Point mutations in a nanobody designed against an archaeal SRP19 protein

The starting design was a nanobody modelled against the signal recognition particle 19 kDa protein of a Candidatus Bathyarchaeota archaeon. All structures and changes in binding were computed, and none was checked by experiment.

Target: MRSLCKVFTVKLPGKAIVWLVYLDANLPRRLGRKVPKSLAIEAPTLSELTEACKRLKLEFQLREDARYPRIWWGRRGYIIVDKFASKSKLLKTLALEIRRLRNEKAEYGRR

Starting nanobody: QVQLVESGGGLVQPGRSLRLSCAASGYEIKRGYMAWYRQAPGKQRELVASIIGDDITDYADSVKGRFTISRDNGKNTVYLQMNSLKPEDTAVYYCNVRPRSYWGQGTQVTVSS

Residues are numbered sequentially along each chain, without an antibody numbering scheme. The binder's Y33, I52 and I56 lay against a largely nonpolar target patch formed by L56, L58, F84 and T93. Around it, binder R31, D54, D58 and R98 made salt bridges with target E97, R100, K89 and D82, respectively. Each variant was built from the running best, initially the starting design, and compared with it.

Variant 1. G53I placed a branched side chain in CDR2, where the glycine had only grazed target L56. The predicted loss was large, and the variant could not be placed reliably on the target. The loop may have lacked room for a side chain, or needed a backbone shape that glycine adopts most easily.

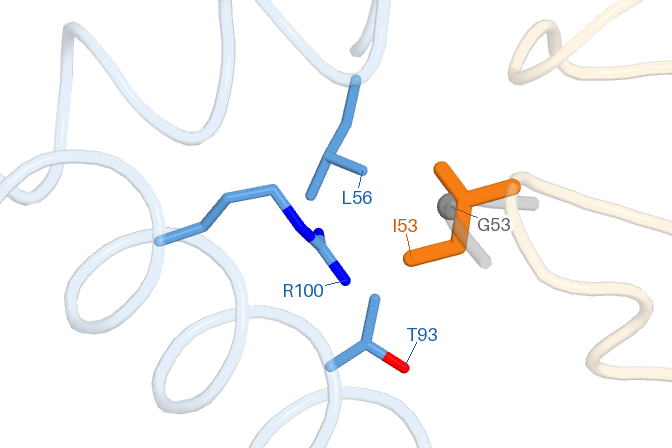
G53I near target L56, T93 and R100, with the old side chain in gray, the new one in orange and target residues in blue. Dashes in these pictures mark polar contacts in a single prediction; the text counts only contacts that most of the models share.

Variant 2. D54F replaced the CDR2 aspartate that formed a salt bridge with target R100. Predicted affinity was essentially unchanged, and the mutation was not kept. The phenylalanine lay against that arginine, while binder R31 gained a salt bridge with target E104 but approached the like-charged target R55. New contacts may have offset the lost ion pair.

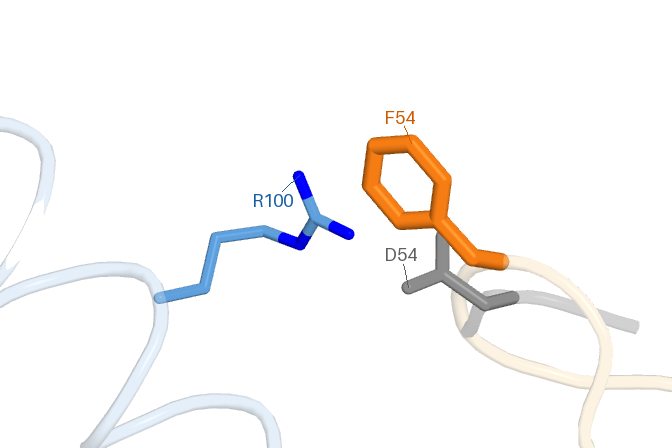
D54F beside target R100.

Variant 3. R31K altered the CDR1 arginine that paired with target E97 and rested against target R100 despite their shared charge. The variant came out behind in the prediction, with no dependable binding geometry. Lysine preserved the charge, so arginine's flat guanidinium group, with its wider range of hydrogen bonds, probably mattered too.

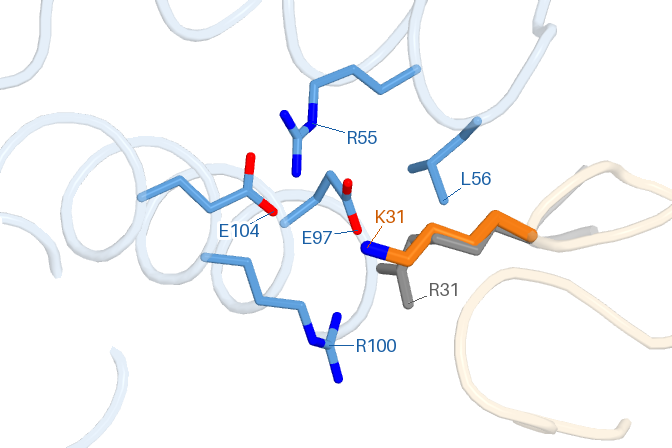
R31K among target R55, L56, E97, R100 and E104.

Variant 4. Y33H changed a CDR1 residue whose ring touched target F84 and whose backbone was hydrogen-bonded to that of target L56. Predicted affinity decreased, and the placement of the binder became uncertain. The smaller, more polar histidine was probably a poorer match for this hydrophobic surface.

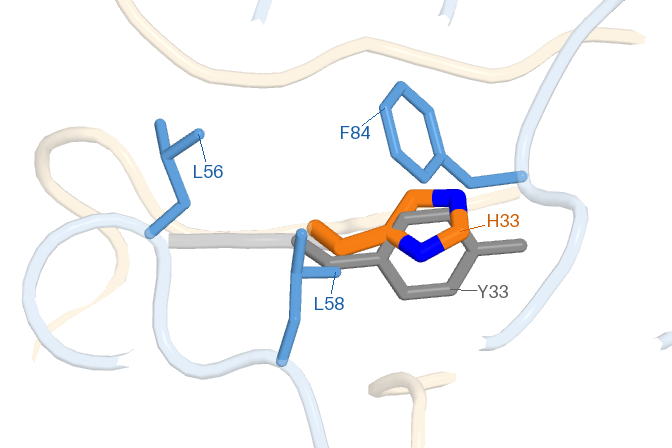
Y33H with target L56, L58 and F84.

Variant 5. I56T substituted threonine for the CDR2 isoleucine resting on target T93. This was predicted to diminish binding, and no well-defined complex emerged. Threonine kept the branching but was shorter and carried a hydroxyl, which suggested that nonpolar coverage of the target helix was useful.

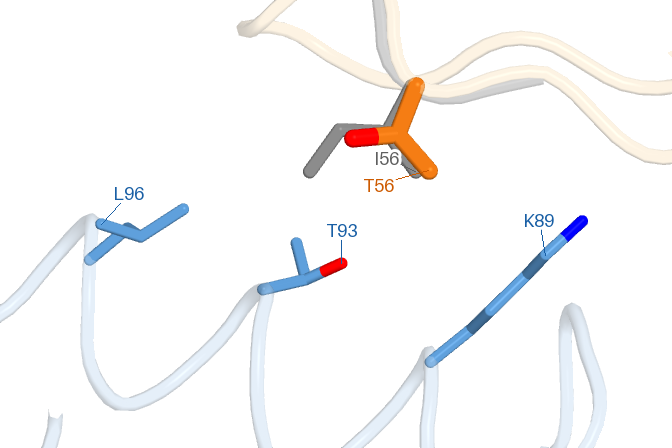
I56T, laid onto the earlier design's pose, with target K89, T93 and L96.

Variant 6. S50R lengthened a CDR2 side chain that had been hydrogen-bonded to the backbone of target F84. The result was a predicted loss, with the binder's position unresolved. A long, positively charged side chain may have been hard to accommodate beside target F84 and A85, particularly with target K89 nearby. The starting design remained the running best.

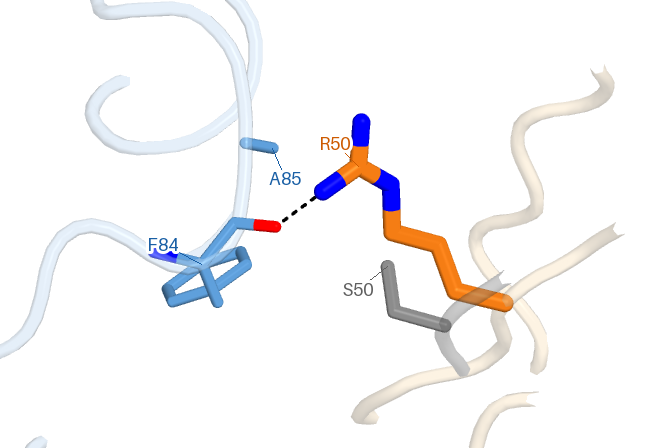
S50R next to target F84 and A85.

Variant 7. Y33F removed the hydroxyl from the tyrosine that contacted target F84 through its ring and target L56 through its backbone. The variant came out ahead in the prediction and became the running best. Phenylalanine preserved both interactions and also reached target L58. Together with Y33H, this suggested that the site preferred a ring without polar groups.

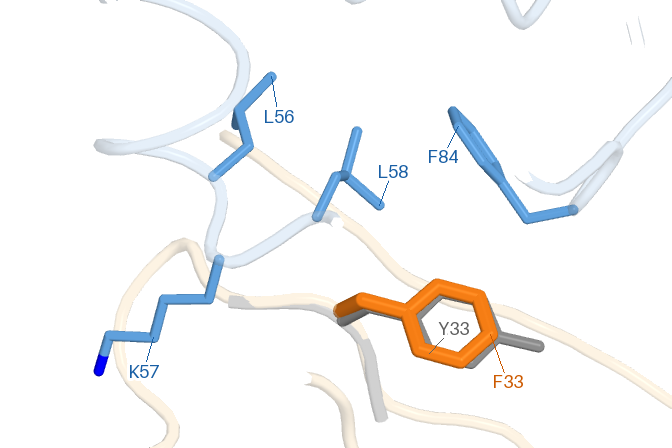
Y33F with target L56, K57, L58 and F84.

Variant 8. Y27R replaced the CDR1 tyrosine lying against target K57. Predicted affinity increased, and the mutation was carried forward alongside Y33F. The arginine itself made no lasting contact with the target. However, binder K30 gained a backbone hydrogen bond to target K57, binder R31 bonded to the backbone of target R55, and binder D55 paired with target R100. Some contacts disappeared, including the hydrogen bond from binder S50 to target F84. The benefit was probably indirect, perhaps a resettling of the loops.

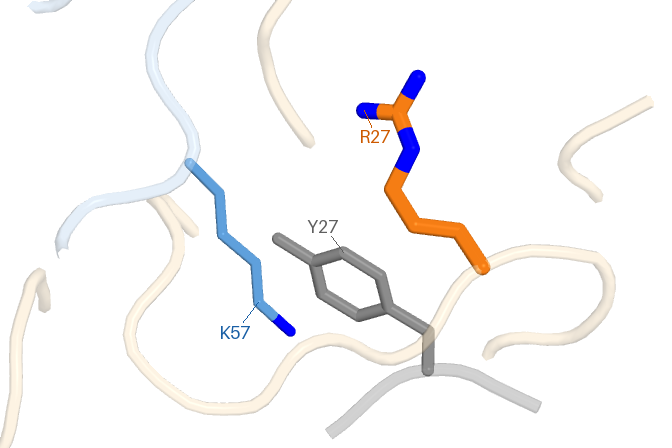
Y27R near target K57.

Variant 9. E28D shortened a CDR1 glutamate whose backbone was hydrogen-bonded to target K57. The variant was about level in the prediction and was not retained. Aspartate kept the hydrogen bond and added a salt bridge with the same lysine. Such an ion pair may contribute little when it is exposed to water.

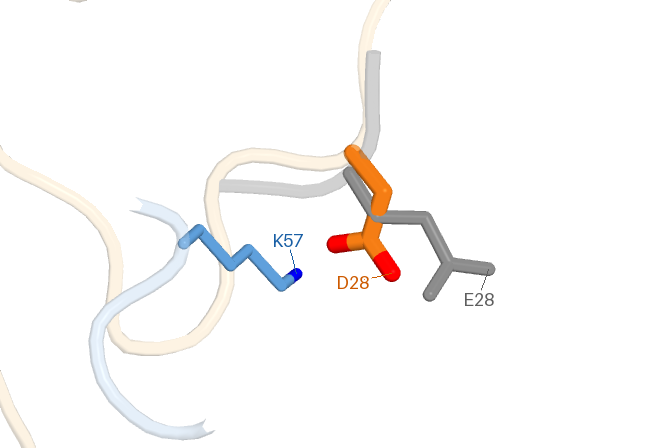
E28D beside target K57.

Variant 10. R31Y exchanged the arginine that bonded to the backbone of target R55 and paired with target E97, close to the positive charges of target R55 and R100. Predicted affinity decreased sharply, and the model gave no trustworthy arrangement of the complex. Although tyrosine removed the potential repulsion, it could not form the salt bridge. With R31K, this pointed to a need for both arginine's charge and its hydrogen-bonding geometry.

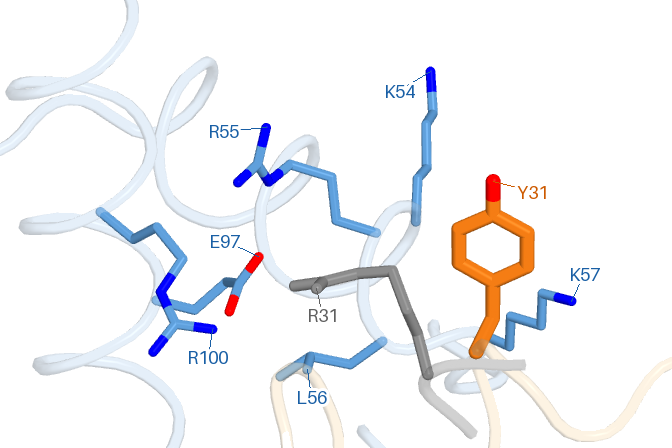
R31Y, laid onto the earlier design's pose, with target K54, R55, L56, K57, E97 and R100.

Variant 11. P99V replaced the CDR3 proline in contact with target E59. There was no appreciable predicted change, so the proline stayed. The binder shifted, bringing the valine against target D82. Binder E28 and R31 lost their hydrogen bonds to target K57 and R55, while binder I56 met target K89 and binder R31 leaned on target R100. The shift apparently traded one set of contacts for a comparable one.

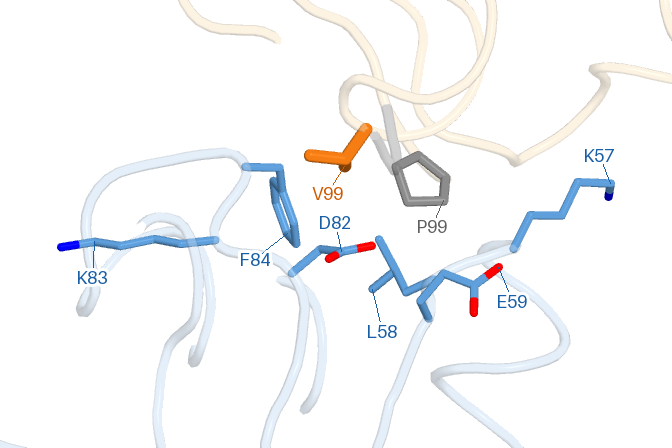
P99V with target K57, L58, E59, D82, K83 and F84.

Variant 12. S50Y introduced an aromatic ring at a serine that no longer touched the target consistently. This was predicted to boost binding, and the variant, which also carried Y27R+Y33F, became the running best. The tyrosine lay against target F84 and A85. It probably covered surface that serine left open, without the charge that arginine had brought to this position.

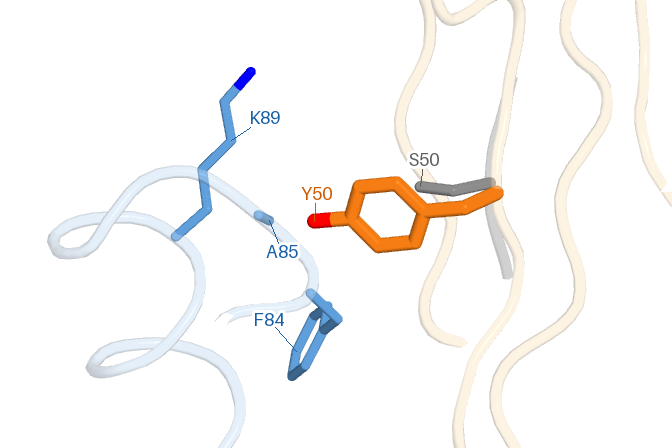
S50Y with target F84, A85 and K89.

Variant 13. I52L moved the branch point of the CDR2 side chain that touched target L56 and F84. The variant came out far behind in the prediction. Leucine reached the same target residues, but binder I56 lost contact with target L96. The contacts only partly explained so large an effect, which may have reflected a tight shape requirement.

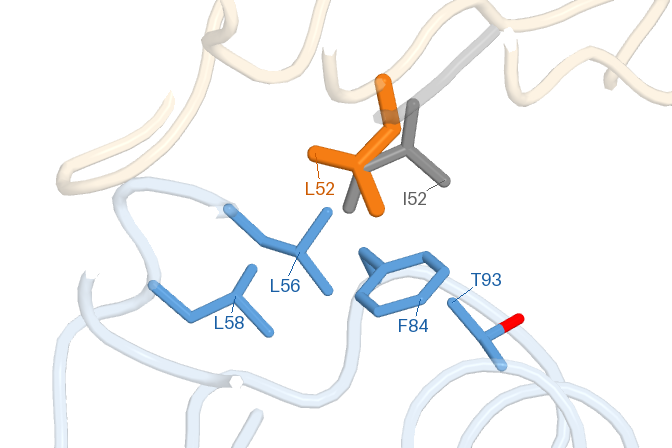
I52L against target L56, L58, F84 and T93.

Variant 14. D58L replaced the CDR2 aspartate that lay along target K89 and formed a salt bridge with it. A large predicted loss followed. Leucine touched target K89 and K92, and binder Y50 gained a hydrogen bond to target T93. These contacts apparently could not make up for removing a negative charge from beside the lysines.

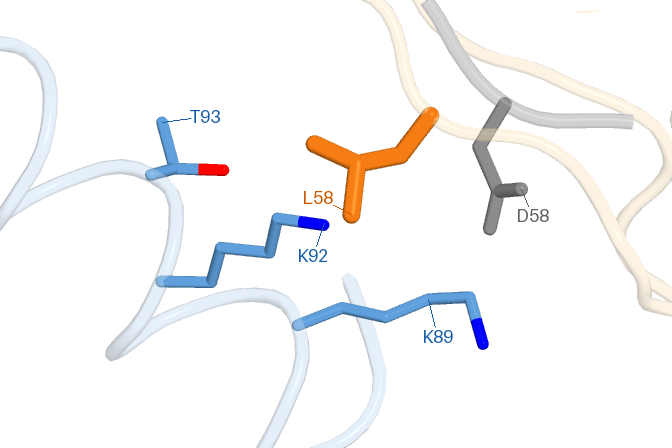
D58L near target K89, K92 and T93.

Variant 15. I52V trimmed a methyl group from the isoleucine contacting target L56 and F84. Predicted affinity decreased, though less than with leucine. Valine still touched both residues. It shared isoleucine's branching next to the backbone but filled less space, so both shape and volume seemed to count here. Isoleucine was retained.

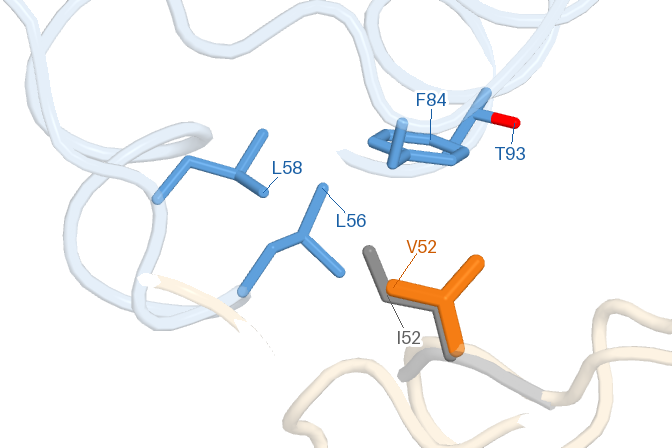
I52V against target L56, L58, F84 and T93.

Variant 16. G53M put a long, unbranched side chain at the glycine that lightly brushed target L56. The mutation was predicted to diminish binding greatly, and the binder had no clear placement. Flexible methionine thus fared like branched isoleucine, supporting the inference that this position needed glycine's small size or backbone freedom.

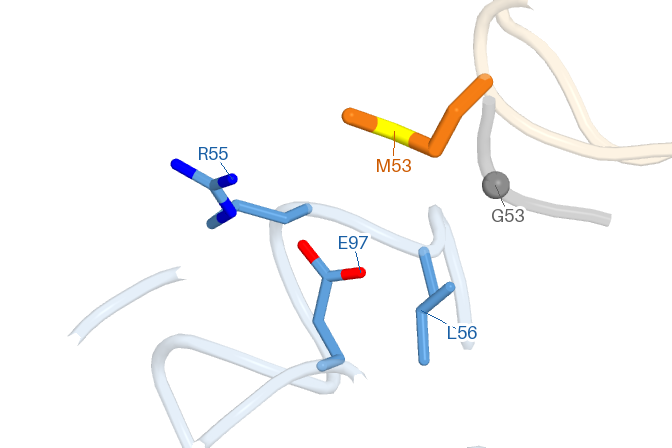
G53M near target R55, L56 and E97.

Variant 17. Y50N exchanged the ring covering target F84 and A85 for a small amide. The variant fell well behind in the prediction. Asparagine bonded to the backbone of target F84, much as the original serine had. Elsewhere, binder D55 lost its salt bridge with target R100, binder R98 left target F84, and the binder's own R100 lost its pairing with target E59. The ring therefore seemed more valuable than the hydrogen bond and may have steadied the wider interface.

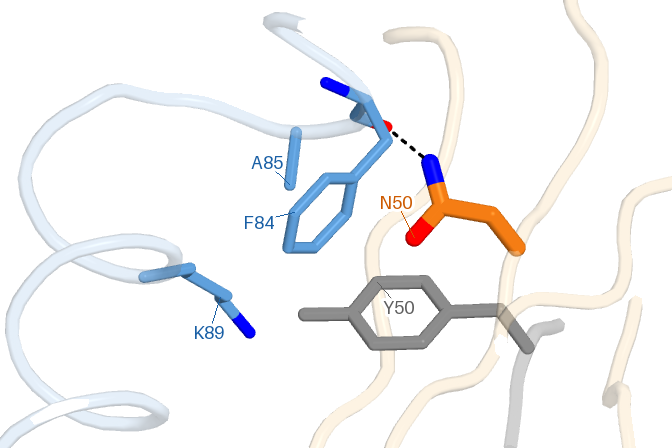
Y50N with target F84, A85 and K89.

Variant 18. D54I replaced an aspartate that by then made only glancing contact with target R100. Predicted affinity stayed about the same, and the mutation was not adopted. Isoleucine rested against that arginine, while binder R31 lost its hydrogen bond to the backbone of target R55. As with D54F, the position appeared to tolerate a hydrophobic residue without benefiting from it.

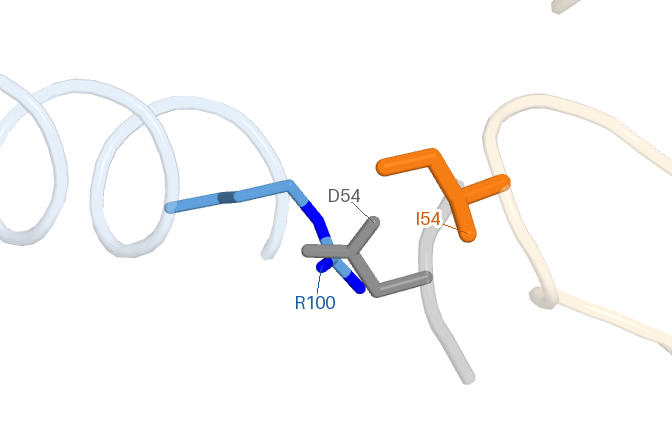
D54I beside target R100.

The best design overall was variant 12, which combined Y27R+Y33F+S50Y. It came out far ahead of the starting design in the prediction, and its interface was modelled with confidence.

Final nanobody: QVQLVESGGGLVQPGRSLRLSCAASGREIKRGFMAWYRQAPGKQRELVAYIIGDDITDYADSVKGRFTISRDNGKNTVYLQMNSLKPEDTAVYYCNVRPRSYWGQGTQVTVSS

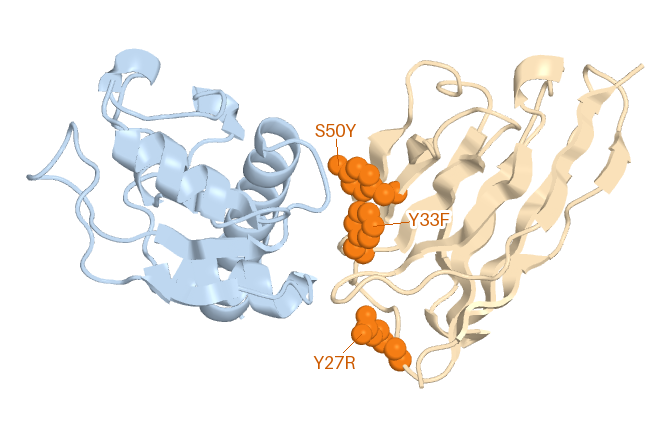
The whole final complex, with the target in pale blue, the binder in pale orange and the side chains that differ from the start as orange spheres.

The predictions favored a closely fitted hydrophobic center around target F84 and L56. On the binder, this meant phenylalanine at position 33, tyrosine at 50 and isoleucine at 52, with glycine at 53 and a nonpolar I56 reaching target L96. Around that center, they favored D58 opposite target K89 and arginine at 31, bonded to the backbone of target R55. Arginine at 27 was preferred to tyrosine, apparently through an indirect effect. The final model also paired binder D55, R98 and R100 with target R100, D82 and E59, respectively, although these binder positions were never varied.

Binder positions 28, 54 and 99 accepted the substitutions tried with little predicted effect. The predictions argued against bulky residues at 53, leucine or valine at 52, histidine at 33, threonine at 56, and arginine or a small polar residue at 50. They also disfavored replacing R31, even with lysine, and trading the negative charge at 58 for hydrophobic contact.